The target was a polyketide cyclase from Actinomycetes.

Target sequence: MARRDLVTGATTEVTVTVDLPPERVWDLAVDVTRIGEWSPECVRAGWTSRAGAVPRAGDRFRARNRYPDGFVATVECVVTEAVRPAVFAWVVLDDARDAARPGSLWRYDLRAAGKGTVVTQTFTHGPGLTGLREGAESGLGPEVVAGRLAQLRRNMTVTLRAMAGAAGR

Starting binder sequence: MSRIEEYSEELRRLREEVERRLSGERAERVRRALDVIERFIRRIEESGDSDSNRGARGFAEFMFDVVREMI

Predicted starting complex, target first:
């Protein structure tokens, strides 16, 4: 029986409502230098290539992520879409550094809702080589994928709630 | 105790737990997952803290969690 790729396209998302207009929420979301204030995984990030004051597709940033064992690794990211105040999306590169075949794809989608904003953050696993892909080759592939998606949902929820909390102060 | 020694000790513990608590196909599936963890540990040992082992290192802890839930 042919083995199905359980990892490419695996996806999860979180939605919260924030009591701020979409422009304000978008500006928080794209400020990669503040990611460490909300994310339980990302320690800090910074732009390495940026064409102007407002982020746009093709801009690059580097993020330092903390793994559960305390190890901190650097990942390279490329912005794929930035449409203020509705969308901010990027990919995380694997070691091949091919943005067309990334390790993962991330996006924020923002939609006005009254005086506030509905924020959805989405993770999708790309075709690239990642630790999750290696782990999914085990005899527990479905469990590994489901477990990682659940972990990501928890971390994304923490991030969005922290960002929403900081915005309201 | 070093992080690698902690991983190796936990791997041994979980291998014993599998043989004590599981059998059949479920045990075989979990054994294969433990083999993946062993490969991650070996890669970390060979590379230390270099960026070349970052996926293995971060995912060893995660894989232990998955195995614990299956036992």
């Amino acid at each position: 029986m042919a083995r199905r790729d359980l990892v490419t396209g695996a996806t999860t998302e979180v939605t919260v409502t924030v009591d701020l207009p979409p422009e304000r929420v978008w500006d928080l979301a794209v400020d990669v230098t503040r990611i460490g204030e909300w994310s339980p995984e990302c320690v800090r990030a910074g732009w390495t290539s940026r064409a102007g004051a407002v982020p746009r597709a093709g801009d690059r940033f580097r993020a330092r992520n903390r793994y559960p064992d305390g190890f901190v690794a650097t990942v390279e990211c490329v912005v794929t879409e930035a449409v203020r105040p509705a969308v901010f999306a990027w990919v995380v590169l694997d070691d091949a550094r091919d943005a067309a075949r990334p390790g993962s794809l991330w996006r924020y989608d923002l939609r006005a809702a009254g005086k506030g904003t509905v924020v959805t953050q989405t993770f999708t696993h790309g075709p690239g080589l990642t630790g999750l892909r290696e782990g999914a080759e085990s005899g527990l592939g479905p469990e590994v994928v489901a477990g990682r998606l659940a972990q990501l949902r928890r971390n994304m929820t923490v991030t969005l709630r922290a960002m929403a909390g900081a915005a309201g102060r | 105790m070093s992080r690698i020694e902690e991983y190796s000790e936990e791997l041994r513990r979980l291998r014993e737990e599998v043989e004590r608590r599981l059998s059949g196909e479920r045990a075989e599936r979990v054994r294969r997952a433990l083999d993946v963890i062993e490969r991650f540990i070996r890669r970390i040992e060979e590379s230390g803290d270099s960026d070349s082992n970052r996926g293995a290192r971060g995912f060893a802890e995660f894989m232990f969690d998955v195995v614990r839930e299956m036992i």

All structures and binding effects described here were computed, not measured.

In the first trial, the predicted affinity conferred by Arg3→Lys/Arg57→Leu trailed that of the starting design, which remained the current lead. Lys3, in binder helix 1, still touched target Asp69. In helix 3, Arg57 had paired with Asp69 and rested against target Phe71, whereas leucine made no steady contact. Losing that salt bridge and reach was the likelier cause.

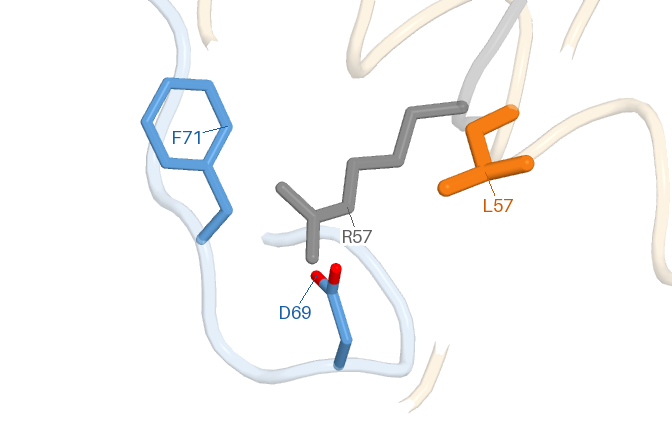
Arg57→Leu beside target Asp69 and Phe71, with the old side chain gray, the new one orange and target residues blue. Dashes in these pictures mark polar contacts in a single prediction; the description keeps to bonds found in a majority of the models.

Computationally, the binder carrying Glu61→Val/Phe62→Thr, both in helix 3, bound less well than the current lead. Val61 kept its contact with target Pro68 and added Asp69. Phe62 had covered target Val144, Gly147 and Arg148, but the small, polar threonine only grazed Gln151, suggesting that this helical surface needed a larger nonpolar partner.

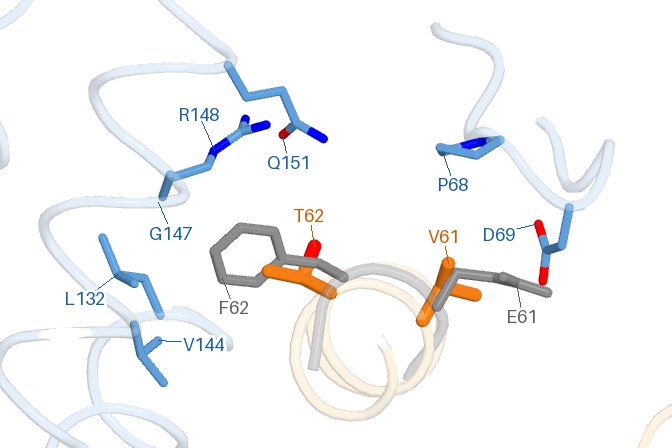
Glu61→Val/Phe62→Thr, with target Pro68, Asp69, Val144, Gly147, Arg148 and Gln151.

Phe40→Gln/Arg57→Gln weakened predicted binding. In helix 2, Phe40 had lain against target Glu134, and glutamine merely brushed that residue and Gly131. Gln57 traded target Asp69 and Phe71 for a hydrogen bond to Arg148. The binder also shifted, separating its Phe59 from target Arg148 and its Glu61 from Pro68. Either mutation could have unseated it.

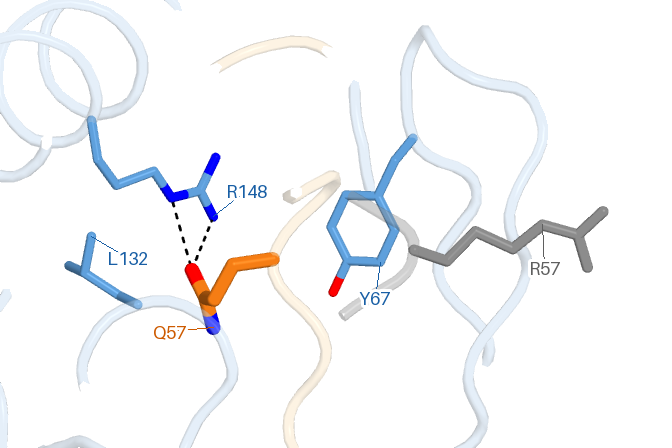
Arg57→Gln near target Tyr67, Leu132 and Arg148, with the old binder laid onto the new pose.

With Ala33→Val/Asn53→Asp swapped in, the design became a far weaker predicted binder and could not be placed reliably on the target. Ala33, in helix 2, had sat against target Leu140, while the loop residue Asn53 had no stable contact. A branched valine may have crowded Leu140, but the uncertain structure left the cause open.

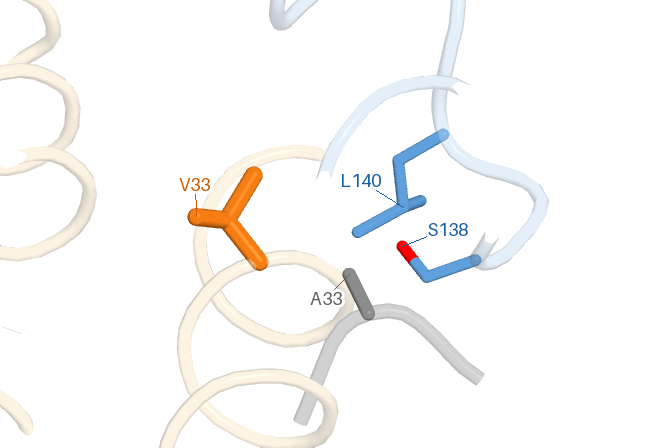
Ala33→Val, with target Ser138 and Leu140.

The predicted affinity conferred by Arg3→Glu/Arg29→Lys fell far below the current lead's. Glu3 scarcely reached target Asp69, whose charge it now shared. Arg29, in helix 2, had hydrogen-bonded to the target's Gly139 backbone, contacted Gly139 and Leu140, and formed a salt bridge with Glu143. Lysine retained only the Gly139 contact, so both mutations plausibly contributed.

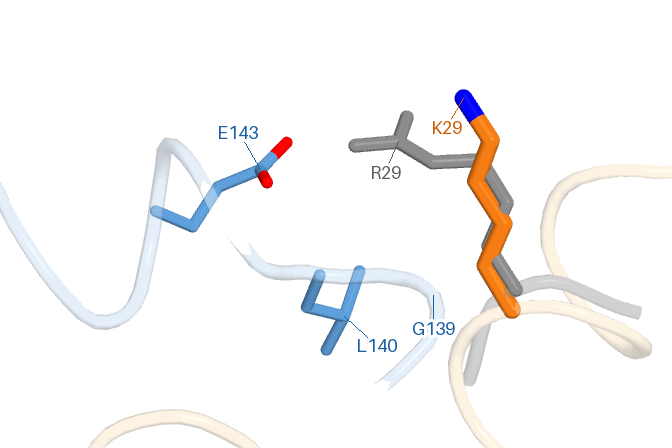
Arg29→Lys, with target Gly139, Leu140 and Glu143.

Computationally, the binder carrying Arg3→Lys/Phe59→Tyr bound comparably to the current lead and was not adopted. Lys3 again touched target Asp69. In helix 3, Tyr59 kept an aromatic ring against target Gly131 and Leu132, and hydrogen-bonded to Arg148 where phenylalanine had simply packed. The apparent tolerance of Lys3 supported blaming Leu57 in the first trial.

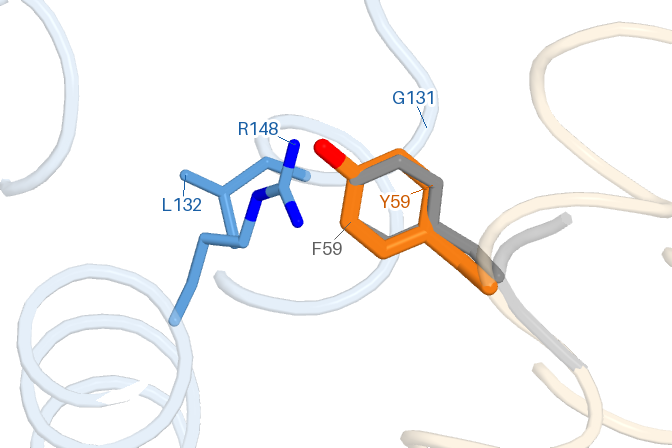
Phe59→Tyr, with target Gly131, Leu132 and Arg148.

Val30→Leu/Met63→Val sharply weakened predicted binding, leaving no trustworthy model of the complex. Val30, in helix 2, had contacted target Leu140, and Met63, in helix 3, had spanned Gly135 and Val144. Valine is shorter than methionine and less suited to a helix, but its effect could not be separated from the added bulk of Leu30.

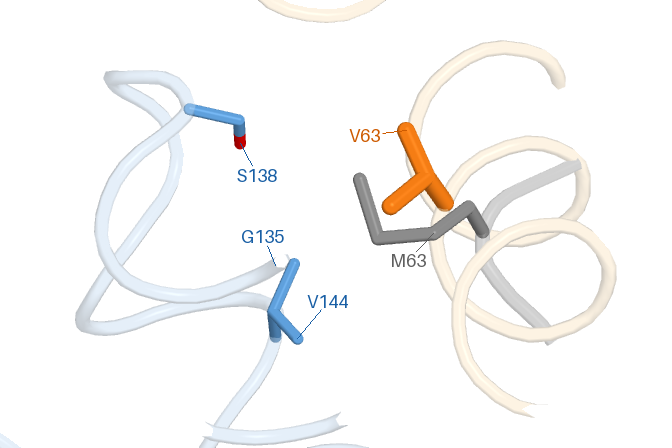
Met63→Val, with target Gly135, Ser138 and Val144.

Swapping in Arg29→His alone gave a weaker predicted binder. Histidine preserved the packing and backbone hydrogen bond at target Gly139 but lost Leu140 and the Glu143 salt bridge, and binder Arg32 lost touch with Gly139. In this lead, arginine's length and charge appeared useful.

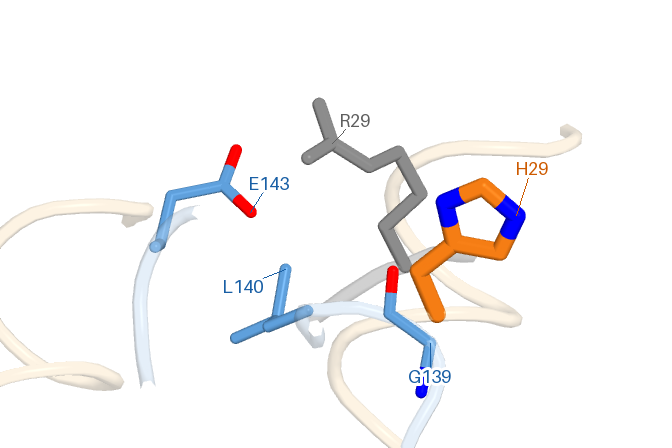
Arg29→His, with target Gly139, Leu140 and Glu143.

The predicted affinity conferred by Asn53→Asp/Met63→Phe lagged far behind the current lead's. Asp53 gained a contact with target Phe71, and Phe63 added Gly131 to Gly135 and Val144. New hydrogen bonds joined binder Arg32 to target Ser138 and binder Asp51 to Thr74, but Arg29 and Arg32 left target Gly139, and Val66 left Val144. The rigid ring may have displaced its neighbors, although Asp53, now present in two large losses, was also suspect.

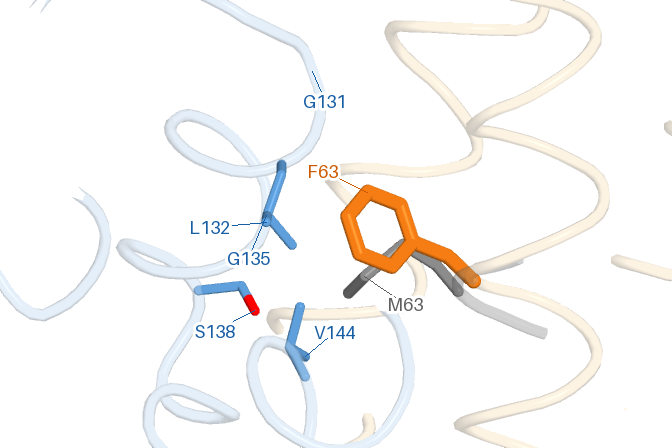
Met63→Phe, with target Gly131, Leu132, Gly135, Ser138 and Val144.

Computationally, the binder carrying Phe62→Leu compared favorably with the current lead and replaced it. Leucine kept target Gly147 and Arg148 while giving up Val144. Binder Ala33 gained a backbone-to-backbone hydrogen bond with target Ser138, Asp51 reached Ala73 and Arg57 reached Tyr67, though Arg32 lost Gly139. Leucine perhaps let the binder settle better than phenylalanine did, while covering surface that threonine could not.

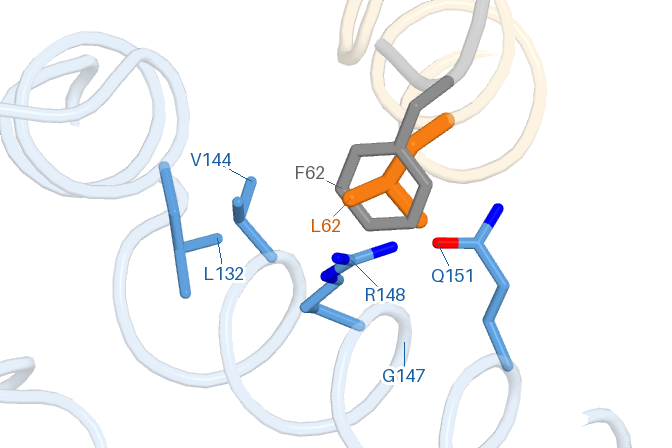
Phe62→Leu, with target Leu132, Val144, Gly147, Arg148 and Gln151.

Leu62→Phe/Met70→Leu greatly weakened predicted binding. Phe62 regained target Val144, but Leu70, at the end of helix 3, held only Leu140 where methionine had also reached Glu143. Binder Ala33 lost its hydrogen bond, and Val66 came away from target Leu140 and Glu143. Undoing the previous gain probably explained part of the drop, and Leu70 may have added to it.

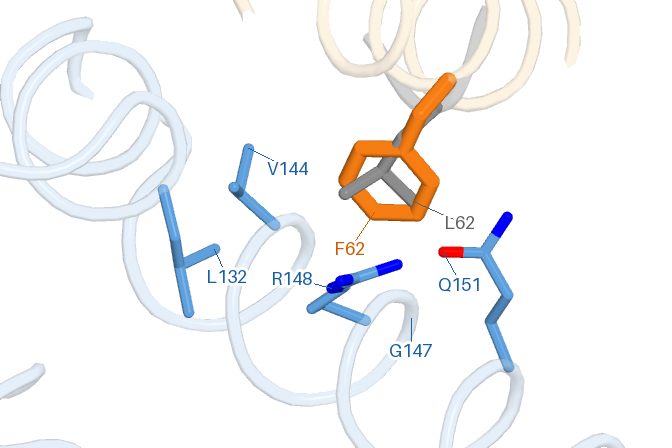
Leu62→Phe, with target Leu132, Val144, Gly147, Arg148 and Gln151.

With Arg54→Lys/Phe59→Tyr swapped in, the design was predicted to bind much like the current lead, which stayed. In helix 3, Lys54 retained arginine's contacts with target Tyr67 and Ala73 and its salt bridge to Asp95, adding Val75 and a hydrogen bond to the Thr74 backbone. Tyr59 packed as phenylalanine had, while binder Arg3 lost a hydrogen bond to the target's Pro68 backbone. The extra contacts brought no net benefit.

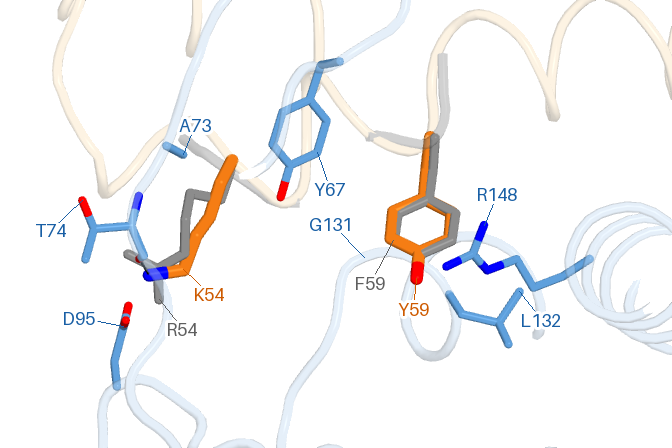
Arg54→Lys/Phe59→Tyr, with target Tyr67, Ala73, Thr74, Asp95, Gly131, Leu132 and Arg148.

The predicted affinity conferred by Tyr7→Gln/Gly58→Glu exceeded the current lead's, and both mutations were kept. Tyr7, in helix 1, had only skimmed target Pro68, and glutamine made no lasting contact. Gly58 had hardly reached target Tyr67, whereas glutamate lay against it and formed a salt bridge with Arg148, despite the like charge of nearby Glu41. Binder Asp49 lost target Phe71, and Asp51 moved from Ala73 to Asp95. The new bridge and the removal of a glycine from helix 3 were plausible benefits, though Glu58 was never tested alone.

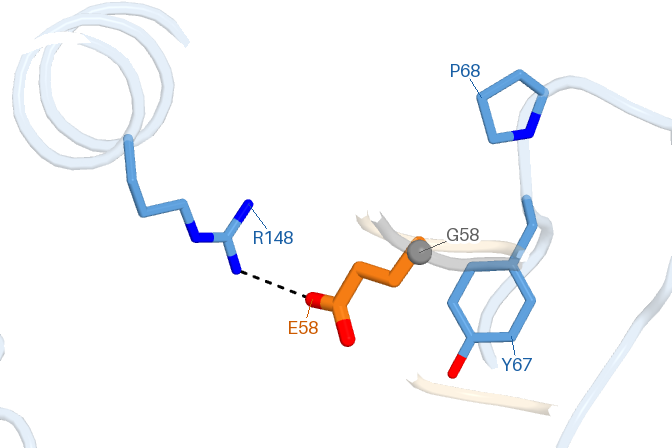
Gly58→Glu, with target Tyr67, Pro68 and Arg148.

Computationally, the binder carrying Ala60→Leu/Met70→Asn bound more strongly than the current lead and took its place. Position 60, in helix 3, had no steady target contact before or after, and Asn70 kept target Leu140 but lost Glu143. Binder Asp49 regained target Phe71 and Arg29 lost Leu140, while Asp51 gave up both a hydrogen bond and a like-charge approach to Asp95. These contacts did not clearly explain the gain.

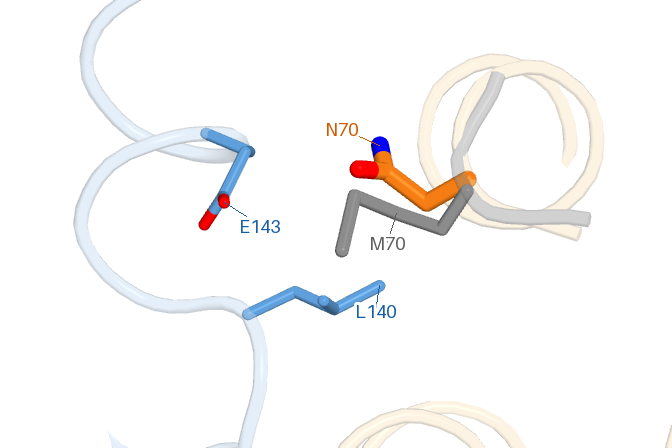
Met70→Asn, with target Leu140 and Glu143.

Ala33→Thr/Met63→Ser weakened predicted binding by a wide margin. Thr33 kept target Leu140 and added hydrogen bonds to Ser138 and the Gly139 and Leu140 backbones, and binder Arg29 regained Leu140. Ser63, however, lost both target Gly135 and Val144. Uncovering that nonpolar patch may have outweighed the new bonds, although threonine could also have been too bulky.

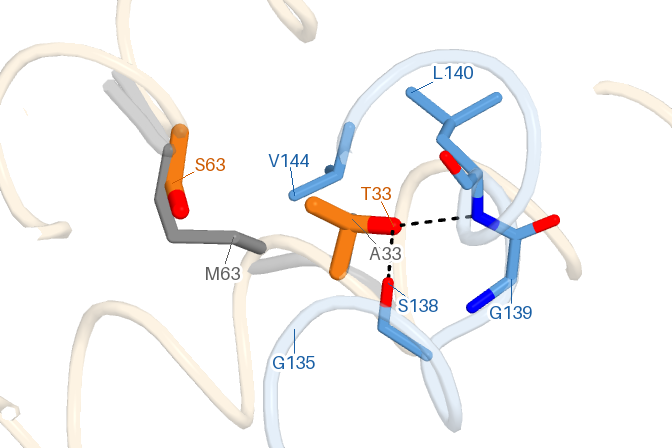
Ala33→Thr/Met63→Ser, with target Gly135, Ser138, Gly139, Leu140 and Val144.

Swapping in Asp49→Asn left predicted binding about level with the current lead, which was retained. Both versions of this binder loop residue rested on target Phe71, suggesting that the contact did not depend on charge.

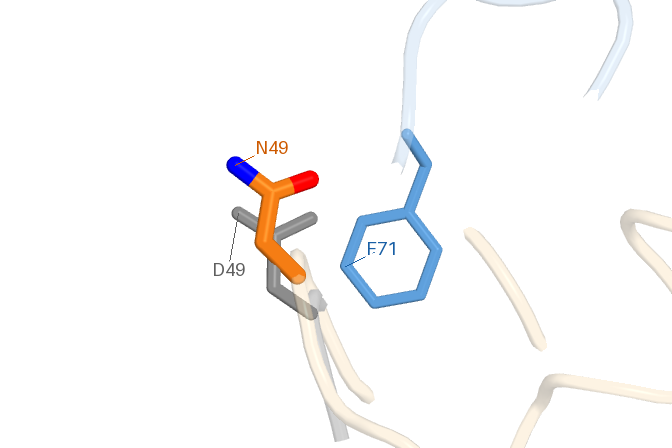
Asp49→Asn, with target Phe71.

The predicted affinity conferred by Arg3→Lys/Arg29→Asn roughly equaled that of the current lead, so neither mutation was kept. Lys3 still touched target Asp69, and Asn29 still touched Gly139. Arg29 had by now lost its salt bridge and backbone hydrogen bond, which probably explained why replacing it cost less than before.

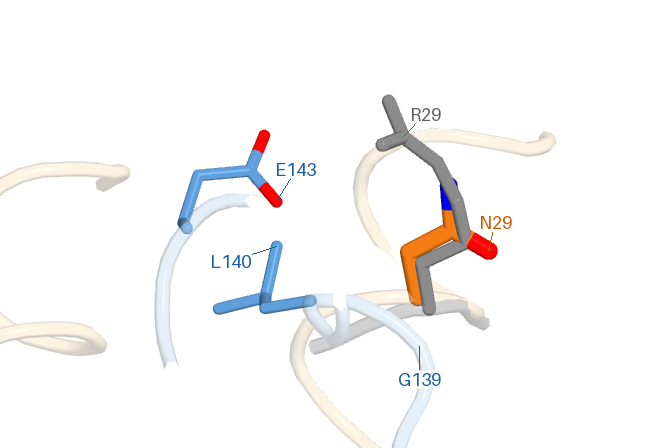
Arg29→Asn, with target Gly139, Leu140 and Glu143.

Computationally, the binder carrying Arg54→Glu bound on a par with the current lead and was set aside. Glutamate lost the salt bridge to target Asp95 and the hydrogen bond to Thr74, but kept Tyr67 and Ala73 and added Phe71. Since arginine, lysine and glutamate all served, packing seemed to matter more here than charge.

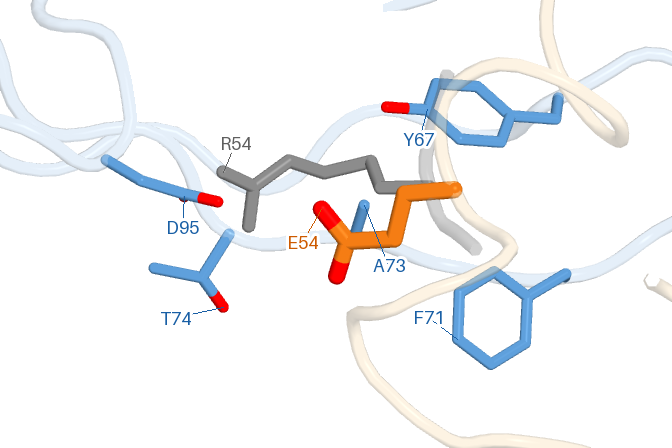
Arg54→Glu, with target Tyr67, Phe71, Ala73, Thr74 and Asp95.

Asp49→Ile/Phe59→Asp weakened predicted binding. Ile49 maintained the contact with target Phe71. Asp59 touched target Leu132 and hydrogen-bonded to its backbone, but lost Gly131 and Arg148. Given that tyrosine had been tolerated, replacing a broad ring with a small charged group was the likelier cause.

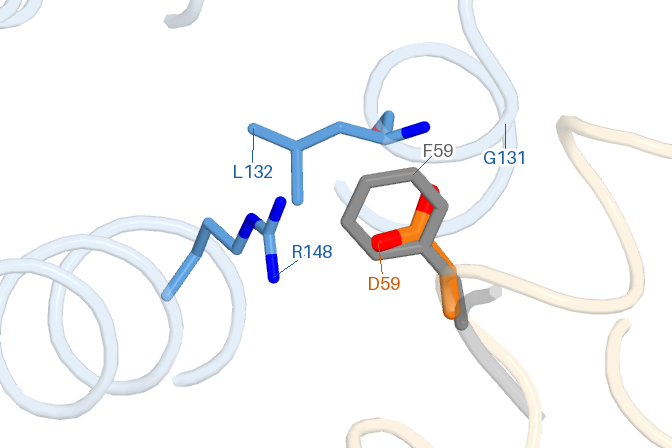
Phe59→Asp, with target Gly131, Leu132 and Arg148.

The best design overall came from trial 14 and carried Tyr7→Gln/Gly58→Glu/Ala60→Leu/Phe62→Leu/Met70→Asn. Its interface was modelled with confidence, and it was predicted to bind far better than the starting design.

Final binder sequence: MSRIEEQSEELRRLREEVERRLSGERAERVRRALDVIERFIRRIEESGDSDSNRGAREFLELMFDVVRENI

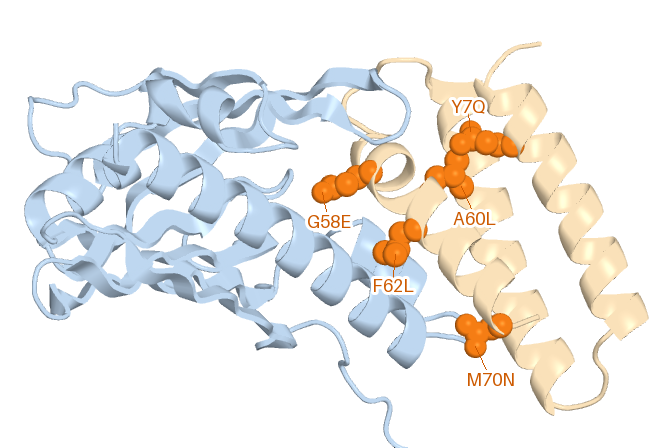
The whole final complex, with the target pale blue, the binder pale orange and side chains that differ from the start as orange spheres.

The predictions favored a nonpolar face on binder helix 3: phenylalanine or tyrosine at 59 against target Gly131 and Leu132, leucine at 62 against Gly147 and Arg148, and methionine at 63 across Gly135 and Val144, with Val66 alongside. On helix 2, the best design kept compact Val30 and Ala33 against target Leu140, and Phe40, Arg39 and Arg43 around Glu134. Among charged residues, the predictions favored Arg57 paired with target Asp69 and Glu58 paired with Arg148. Glu58, like Gln7, Leu60 and Asn70, was supported only as half of a pair of mutations.

Binder positions 49 and 54 tolerated changes of charge, position 3 accepted lysine, and Arg29 seemed to matter only while it made its polar contacts. The predictions disfavored small polar residues at 59, 62 and 63, and every design that replaced Ala33, Arg57 or Met63 or introduced Glu3 or Asp53, although all of these were tested in pairs. Overall, they favored well-fitted nonpolar packing on the target's helices over extra hydrogen bonds gained at its expense.